Editing a minibinder against a Paenibacillus thioredoxin family protein

The target is a thioredoxin family protein from Paenibacillus.

Target sequence: MSMKTLTQDNLNQILAPTGVTLVEFGAPWCPPCKVLLPLLDELDQEHGSDVSIIKINVDESPESSSHYQIMSLPTVMFFKDGVPQDRLVGLRPKTVYQEKIKQLLA

Starting binder: DDEGLSDEELMRRYRNLHIRLKRAVRRGDERRIRRILRRIRRVHRRIGREFGIDDSILRDVLDSTFKGQEDLKRRLFAEFDAVVAEEND

Folding the sequences together gives this model.
């Protein structure tokens, strides 16, 4: 299992220097974020050996959220080797996340 | 009143309502809690139309918002259940 929730406002310290990482910015009051969480669980089950997933509550991690200019929730950022590659704003179908993961792993 | 709001404005209003709800729950102001919950449910349904989200998610949102605060959560859900019963009749 390679999915975890950020508990300190220290995203840049825990981003893996190699591999693919998805970072989900959300909040407990955000209804589409609640729909996204089980999709992330499915992606972790399918790709967990190849992909890390980090979940961020923007109310608890304001500096990490501000650093990446998160303006809308949910937002999923895609990192490869610690470098941001793309972001998806708003809730998307699971296949959209799957296609991005496939691209980055190729 | 919410009909002209962009998705971002709608989510901001939703967030602000939850902030007000937390304050009312801490004070034990049952009438204010119910009033805010009715508005949250209306905004939640508007969000639900935009994102394909049903009412069942609202209970999960409220539960997560008060995680670890069991006395406040009990107070909240007593009022929430009353609002749901009232509006489903």
């Amino acid at each position: 299992m390679s999915m975890k929730t950020l508990t300190q406002d220290n995203l840049n310290q825990i981003l893996a220097p190699t591999g693919v990482t998805l970072v989900e910015f959300g909040a407990p009051w955000c209804p589409p974020c609640k729909v996204l969480l089980p999709l992330l669980d499915e992606l972790d089950q399918e790709h967990g050996s190849d992909v890390s997933i980090i979940k961020i509550n923007v109310d608890e991690s304001p500096e990490s959220s501000s650093h990446y200019q998160i303006m809308s929730l949910p937002t999923v950022m895609f990192f490869k080797d610690g470098v941001p590659q793309d972001r998806l704003v708003g809730l998307r179908p699971k296949t959209v996340y799957q296609e991005k993961i496939k691209q980055l792993l190729a | 009143d919410d009909e002209g709001l962009s998705d971002e404005e709608l989510m901001r209003r939703y967030r602000n309502l939850h902030i007000r709800l937390k304050r009312a729950v801490r004070r034990g102001d049952e009438r204010r809690i119910r009033r805010i919950l009715r508005r949250i449910r209306r905004v939640h349904r508007r969000i639900g139309r935009e994102f394909g989200i049903d009412d069942s998610i609202l209970r999960d949102v409220l539960d997560s918002t008060f995680k670890g605060q069991e006395d406040l959560k009990r107070r909240l859900f007593a009022e929430f259940d009353a609002v749901v019963a009232e509006e489903n009749d």

All structures and binding changes here are computational predictions rather than measurements.

The first candidate, E8D+R15Y+F51M, shows reduced predicted binding to the target. In the parent, the starting binder, E8 grazes target S72, R15 lies against target W29 and forms a salt bridge with target D59, and F51 meets target P32. Tyrosine cannot supply the positive charge for that bridge, a plausible cost, but the candidate has no reliable pose and the edits cannot be separated.

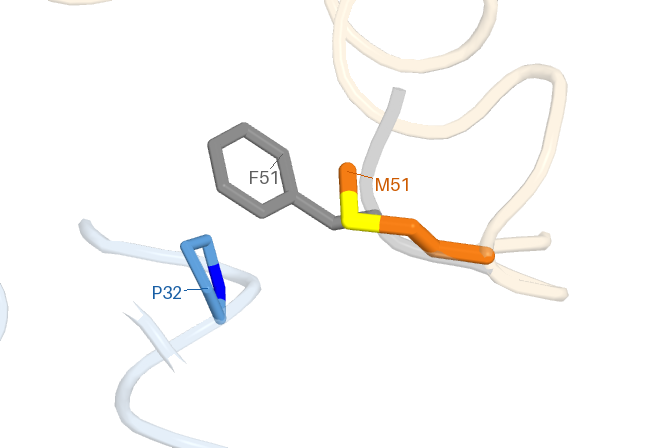
F51M near target P32, with the candidate overlaid on the parent's pose, the old side chain gray, the new one orange and target residues blue. The close-ups each come from a single predicted structure, whose polar contacts are dashed; some don't hold up in repeat predictions, and the text doesn't count them.

For I53L alone, we'd expect binding to be weaker than the parent's. Binder I53 sits in a loop against target P31, P32 and V35. Leucine is just as hydrophobic but branches farther from the backbone, so shape may matter here, though the candidate's placement is too uncertain to show how.

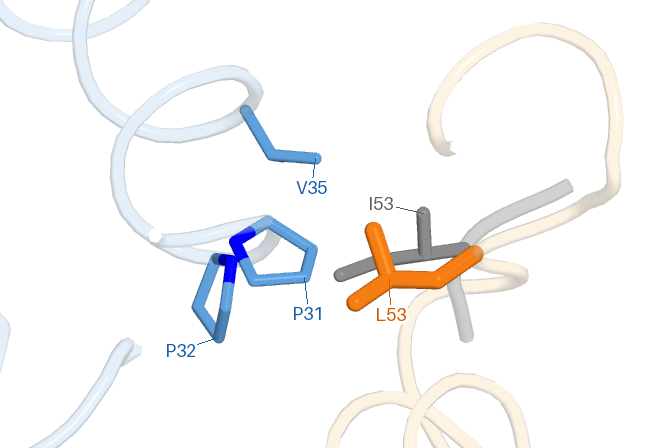
I53L beside target P31, P32 and V35.

The binder is next altered by M11N+I53Q+I57L, and its predicted grip loosens. In the parent, M11 in the first helix touches target W29, C30 and P32, while I57 in the third touches target P31 and K34. No dependable pose emerges. Polar amides at 11 and 53 probably suit this largely nonpolar patch poorly.

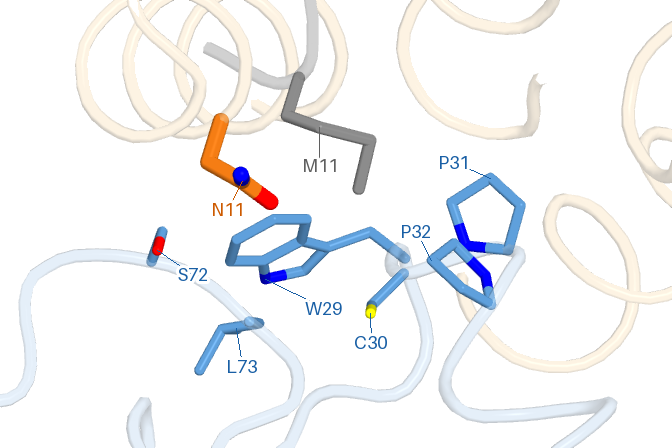
M11N among target W29, C30, P31, P32, S72 and L73.

Adding Y14L to the binder should make binding tighter. Leucine touches target W29 and P31, as tyrosine does, and a smaller, wholly nonpolar side chain may fit those rings more comfortably. Elsewhere, binder F51 leaves target P32 and lies against L91 and R92, and binder S64 loses contact with target P28. This candidate becomes the parent.

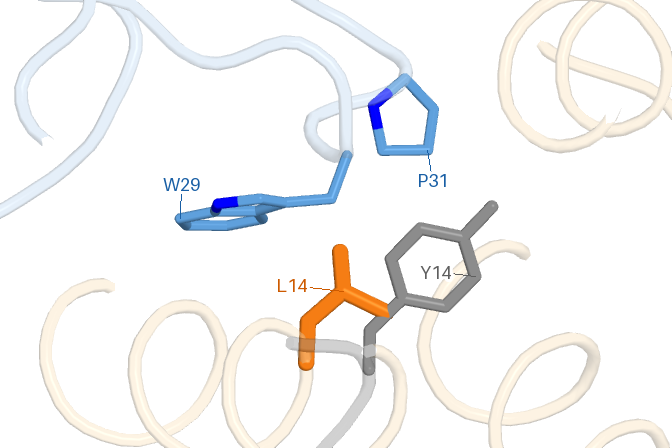
Y14L against target W29 and P31.

H44Y+F51I+I57R, when placed in the parent, shifts predicted binding sharply for the worse. Binder H44 and I57 both rest on target P31 in the parent, with I57 also reaching V35. The candidate cannot be positioned with confidence. Crowding P31, burying a charge or losing the ring at 51 could each contribute.

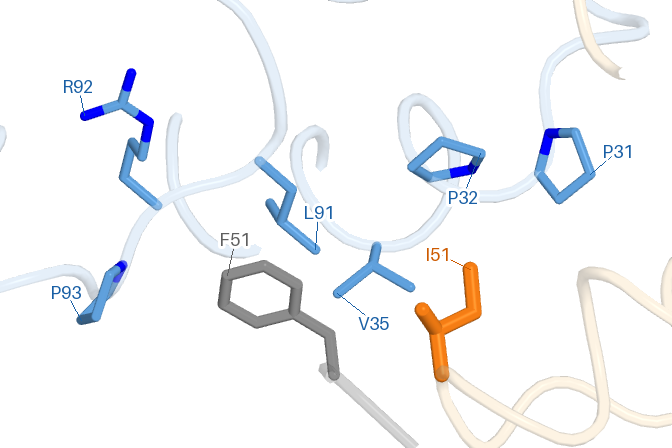
F51I with target P31, P32, V35, L91, R92 and P93.

The F51Y+V61A candidate shows reduced binding in the model. Y51 keeps target L91 but loses R92. Binder V61 spans target W29, P31 and K34, whereas alanine reaches only W29. That lost nonpolar coverage is a likely cost, although neither edit is isolated.

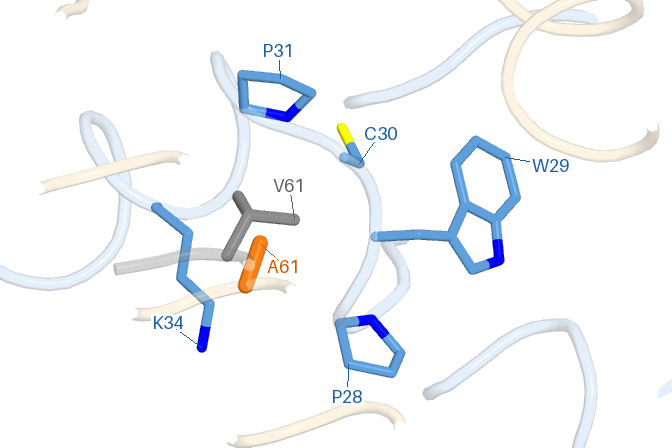
V61A near target P28, W29, C30, P31 and K34.

With S64E, we'd expect weaker binding than the parent's. Serine, in the binder's third helix, hydrogen-bonds to target K34. Glutamate forms a salt bridge instead and also touches target P28. These contacts look favorable and do not explain the decline. Perhaps the charged pair fails to repay the cost of shedding water and restraining a longer side chain.

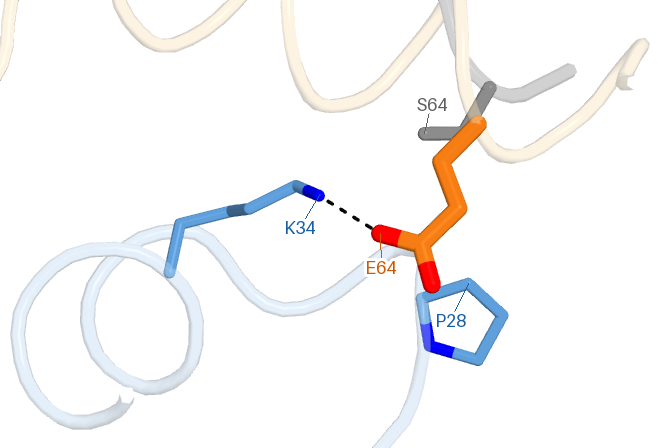
S64E beside target P28 and K34.

The edits R15N+H18I+H44L loosen the binder's modelled grip. N15 keeps target W29 and hydrogen-bonds to the backbone of target L73, but the bridge to D59 is gone. I18 adds target P31 to the histidine's W29 contact, and L44 stays on P31. The binder appears to slide: its M11 and L14 leave W29, M11 reaches target G90 and L91, and E8 moves from target M71 to V89. The new contacts seem a poor exchange for the old.

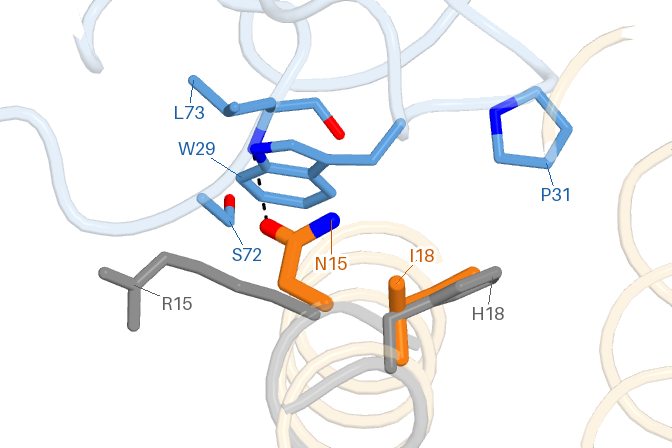
R15N and H18I near target W29, P31, S72 and L73, with the parent overlaid on the candidate's pose.

Adding D7R+F51Y+V61A should make binding weaker. Binder D7 brushes target S72, while arginine finds no lasting partner. Y51 touches target P32 and L91, but A61 only skims target P28, W29 and K34, and binder I57 loses P31. A new salt bridge from binder D60 to K34 apparently does not compensate. Thinner packing around P31 is again a suspect.

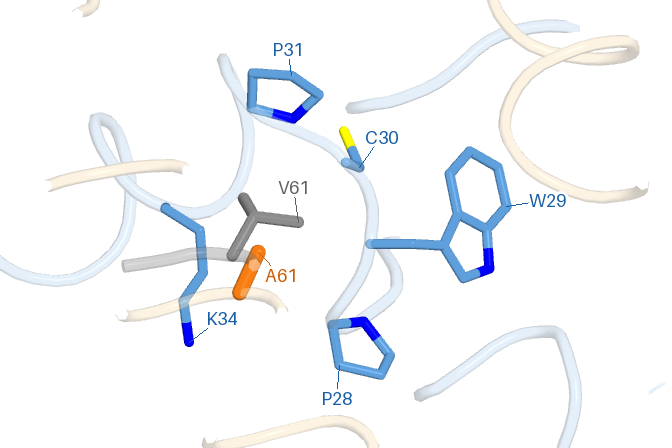
V61A with target P28, W29, C30, P31 and K34.

L14V+F51K+I57V moves predicted binding in an unfavorable direction. The shorter V14 keeps target W29 but misses P31, and K51 hardly reaches target L91, where phenylalanine offers a broad nonpolar face. V57 retains target P31 and V35, so the visible losses lie at 14 and 51.

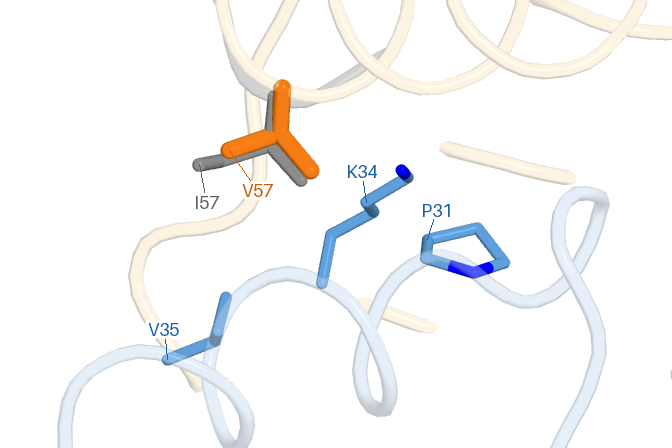
I57V near target P31, K34 and V35.

The F51Y+I53L candidate shows improved predicted binding. Y51, in the binder's second helix, gives up target R92 but covers P32, G90 and L91, while L53 holds target P31 and P32. Both edits have appeared in poorer candidates, so context matters. The neighboring side chains may fit well together around P32, or I53L may need Y14L in place. Both are carried into the new parent.

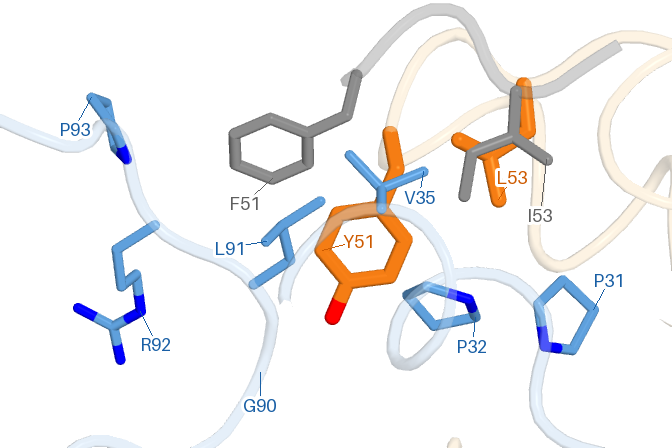
I53L and F51Y with target P31, P32, V35, G90, L91, R92 and P93.

For L14S+I57M+D60Y, we'd expect binding far weaker than the parent's. Serine removes most of the nonpolar bulk that meets target W29 and P31, methionine replaces a branched side chain on P31 and V35, and tyrosine replaces an acid at the fringe of target K34. With no trustworthy pose, the loss of nonpolar cover is only a likely explanation.

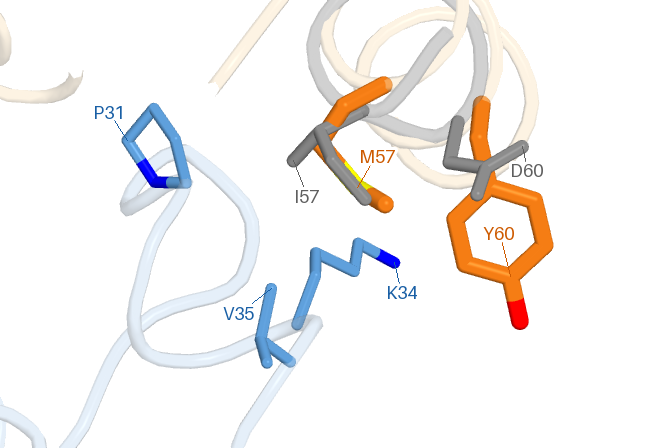
I57M and D60Y near target P31, K34 and V35, with the candidate overlaid on the parent's pose.

The binder is then altered by D2L+E50I+D63E, which tightens its computed grip. None of these positions makes lasting contact with the target, before or after. Elsewhere, binder D7 gains a hydrogen bond to target S72, and binder I57 gains contact with target K34. Any benefit seems indirect and cannot be assigned to one edit. All three pass into the parent.

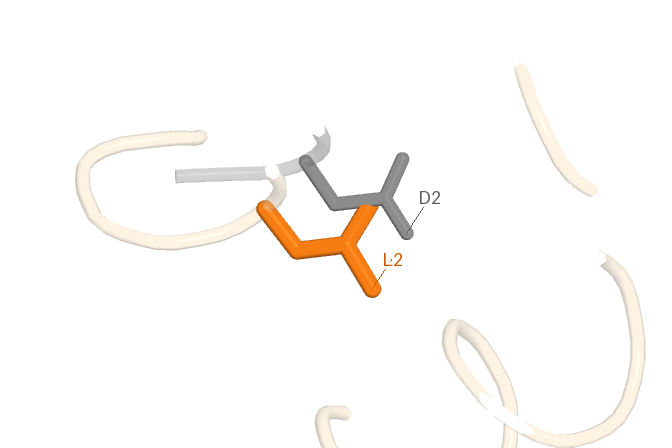
D2L, with no target residue close enough to be drawn.

Adding S64E+F66L+E87D should weaken binding. E64 touches target P28 but loses serine's hydrogen bond to K34, while binder positions 66 and 87 stay off the interface. Binder L58 picks up target P31 and binder D60 meets K34, yet the outcome echoes that of S64E alone.

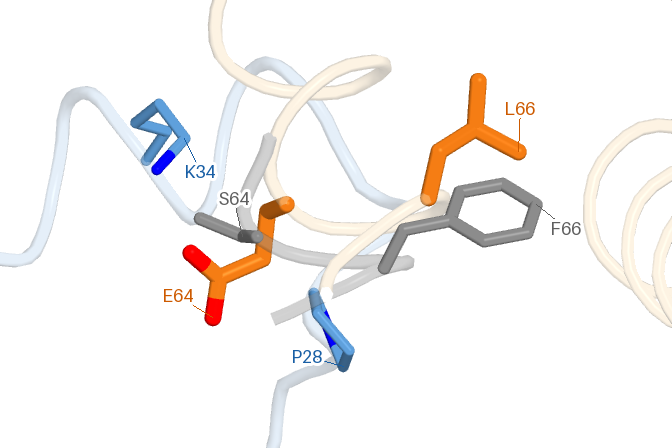
S64E and F66L, with target P28 and K34.

E8K+R15N, placed in the parent, shifts predicted binding strongly for the worse. K8 still touches target M71, though with reversed charge. N15 touches and hydrogen-bonds to target W29 but loses the salt bridge to D59. The recently gained contacts, binder D7 to target S72 and binder I57 to target K34, also vanish. The missing bridge is a plausible cause, but E8K may share responsibility.

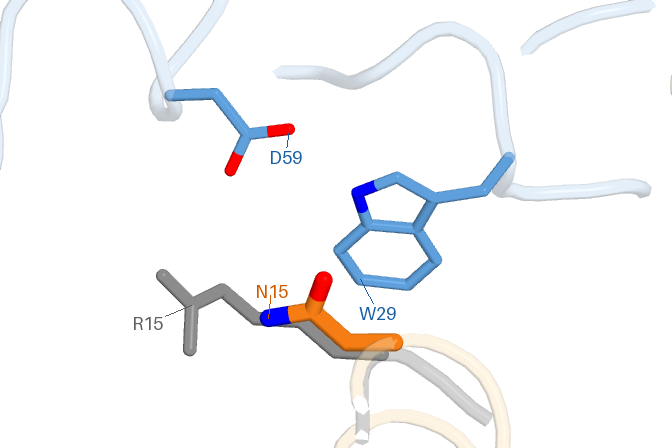
R15N beside target W29 and D59.

The S64E+F66L candidate shows reduced binding in the model. E64 touches target P28 and this time bridges to K34, while L66 remains away from the target. Binder L58 gains target P31 and binder I57 loses K34. The decline therefore does not require E87D, and glutamate at 64 fares poorly with or without its salt bridge.

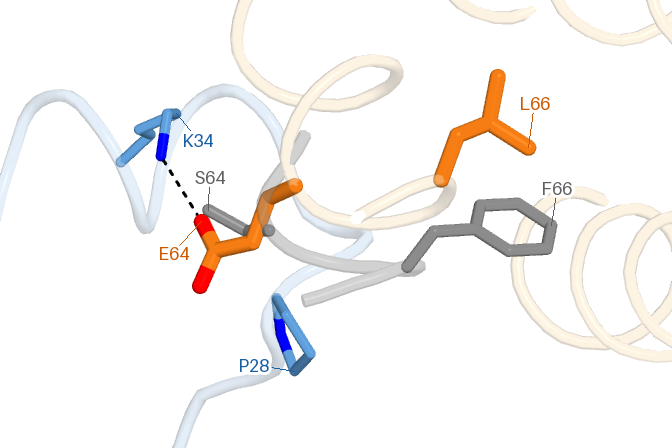
S64E and F66L shown with target P28 and K34.

The best design carries D2L+Y14L+E50I+F51Y+I53L+D63E. It is predicted to bind far better than the starting binder, and its interface is modelled with confidence.

Final binder: DLEGLSDEELMRRLRNLHIRLKRAVRRGDERRIRRILRRIRRVHRRIGRIYGLDDSILRDVLESTFKGQEDLKRRLFAEFDAVVAEEND

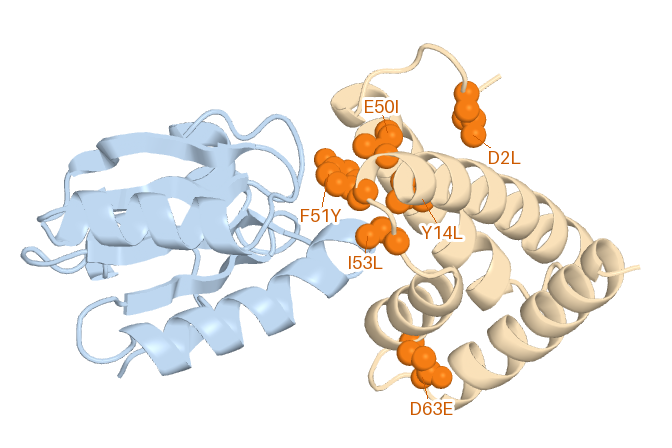
The final complex, with the target pale blue, the binder pale orange and side chains that differ from the start as orange spheres.

The predictions favor close, mostly nonpolar coverage of target W29, P31, P32 and V35. Binder M11, L14 and H18 gather around W29, while H44, I47, L53, I57 and V61 surround P31. Leucine is preferred to tyrosine at 14, the clearest gain from a single edit. An aromatic ring suits 51, with tyrosine favored alongside L53, where it links target P32 to G90 and L91.

Around that core, the predictions favor keeping the binder's polar partners: R15 for target D59, a small S64 for target K34, and D7 for target S72. They discourage glutamate at 64, even when it gains a salt bridge. On the less certain evidence of combined edits, they also discourage replacing R15, shrinking L14 or V61, and putting strongly polar or charged side chains at 11, 51, 53 or 57.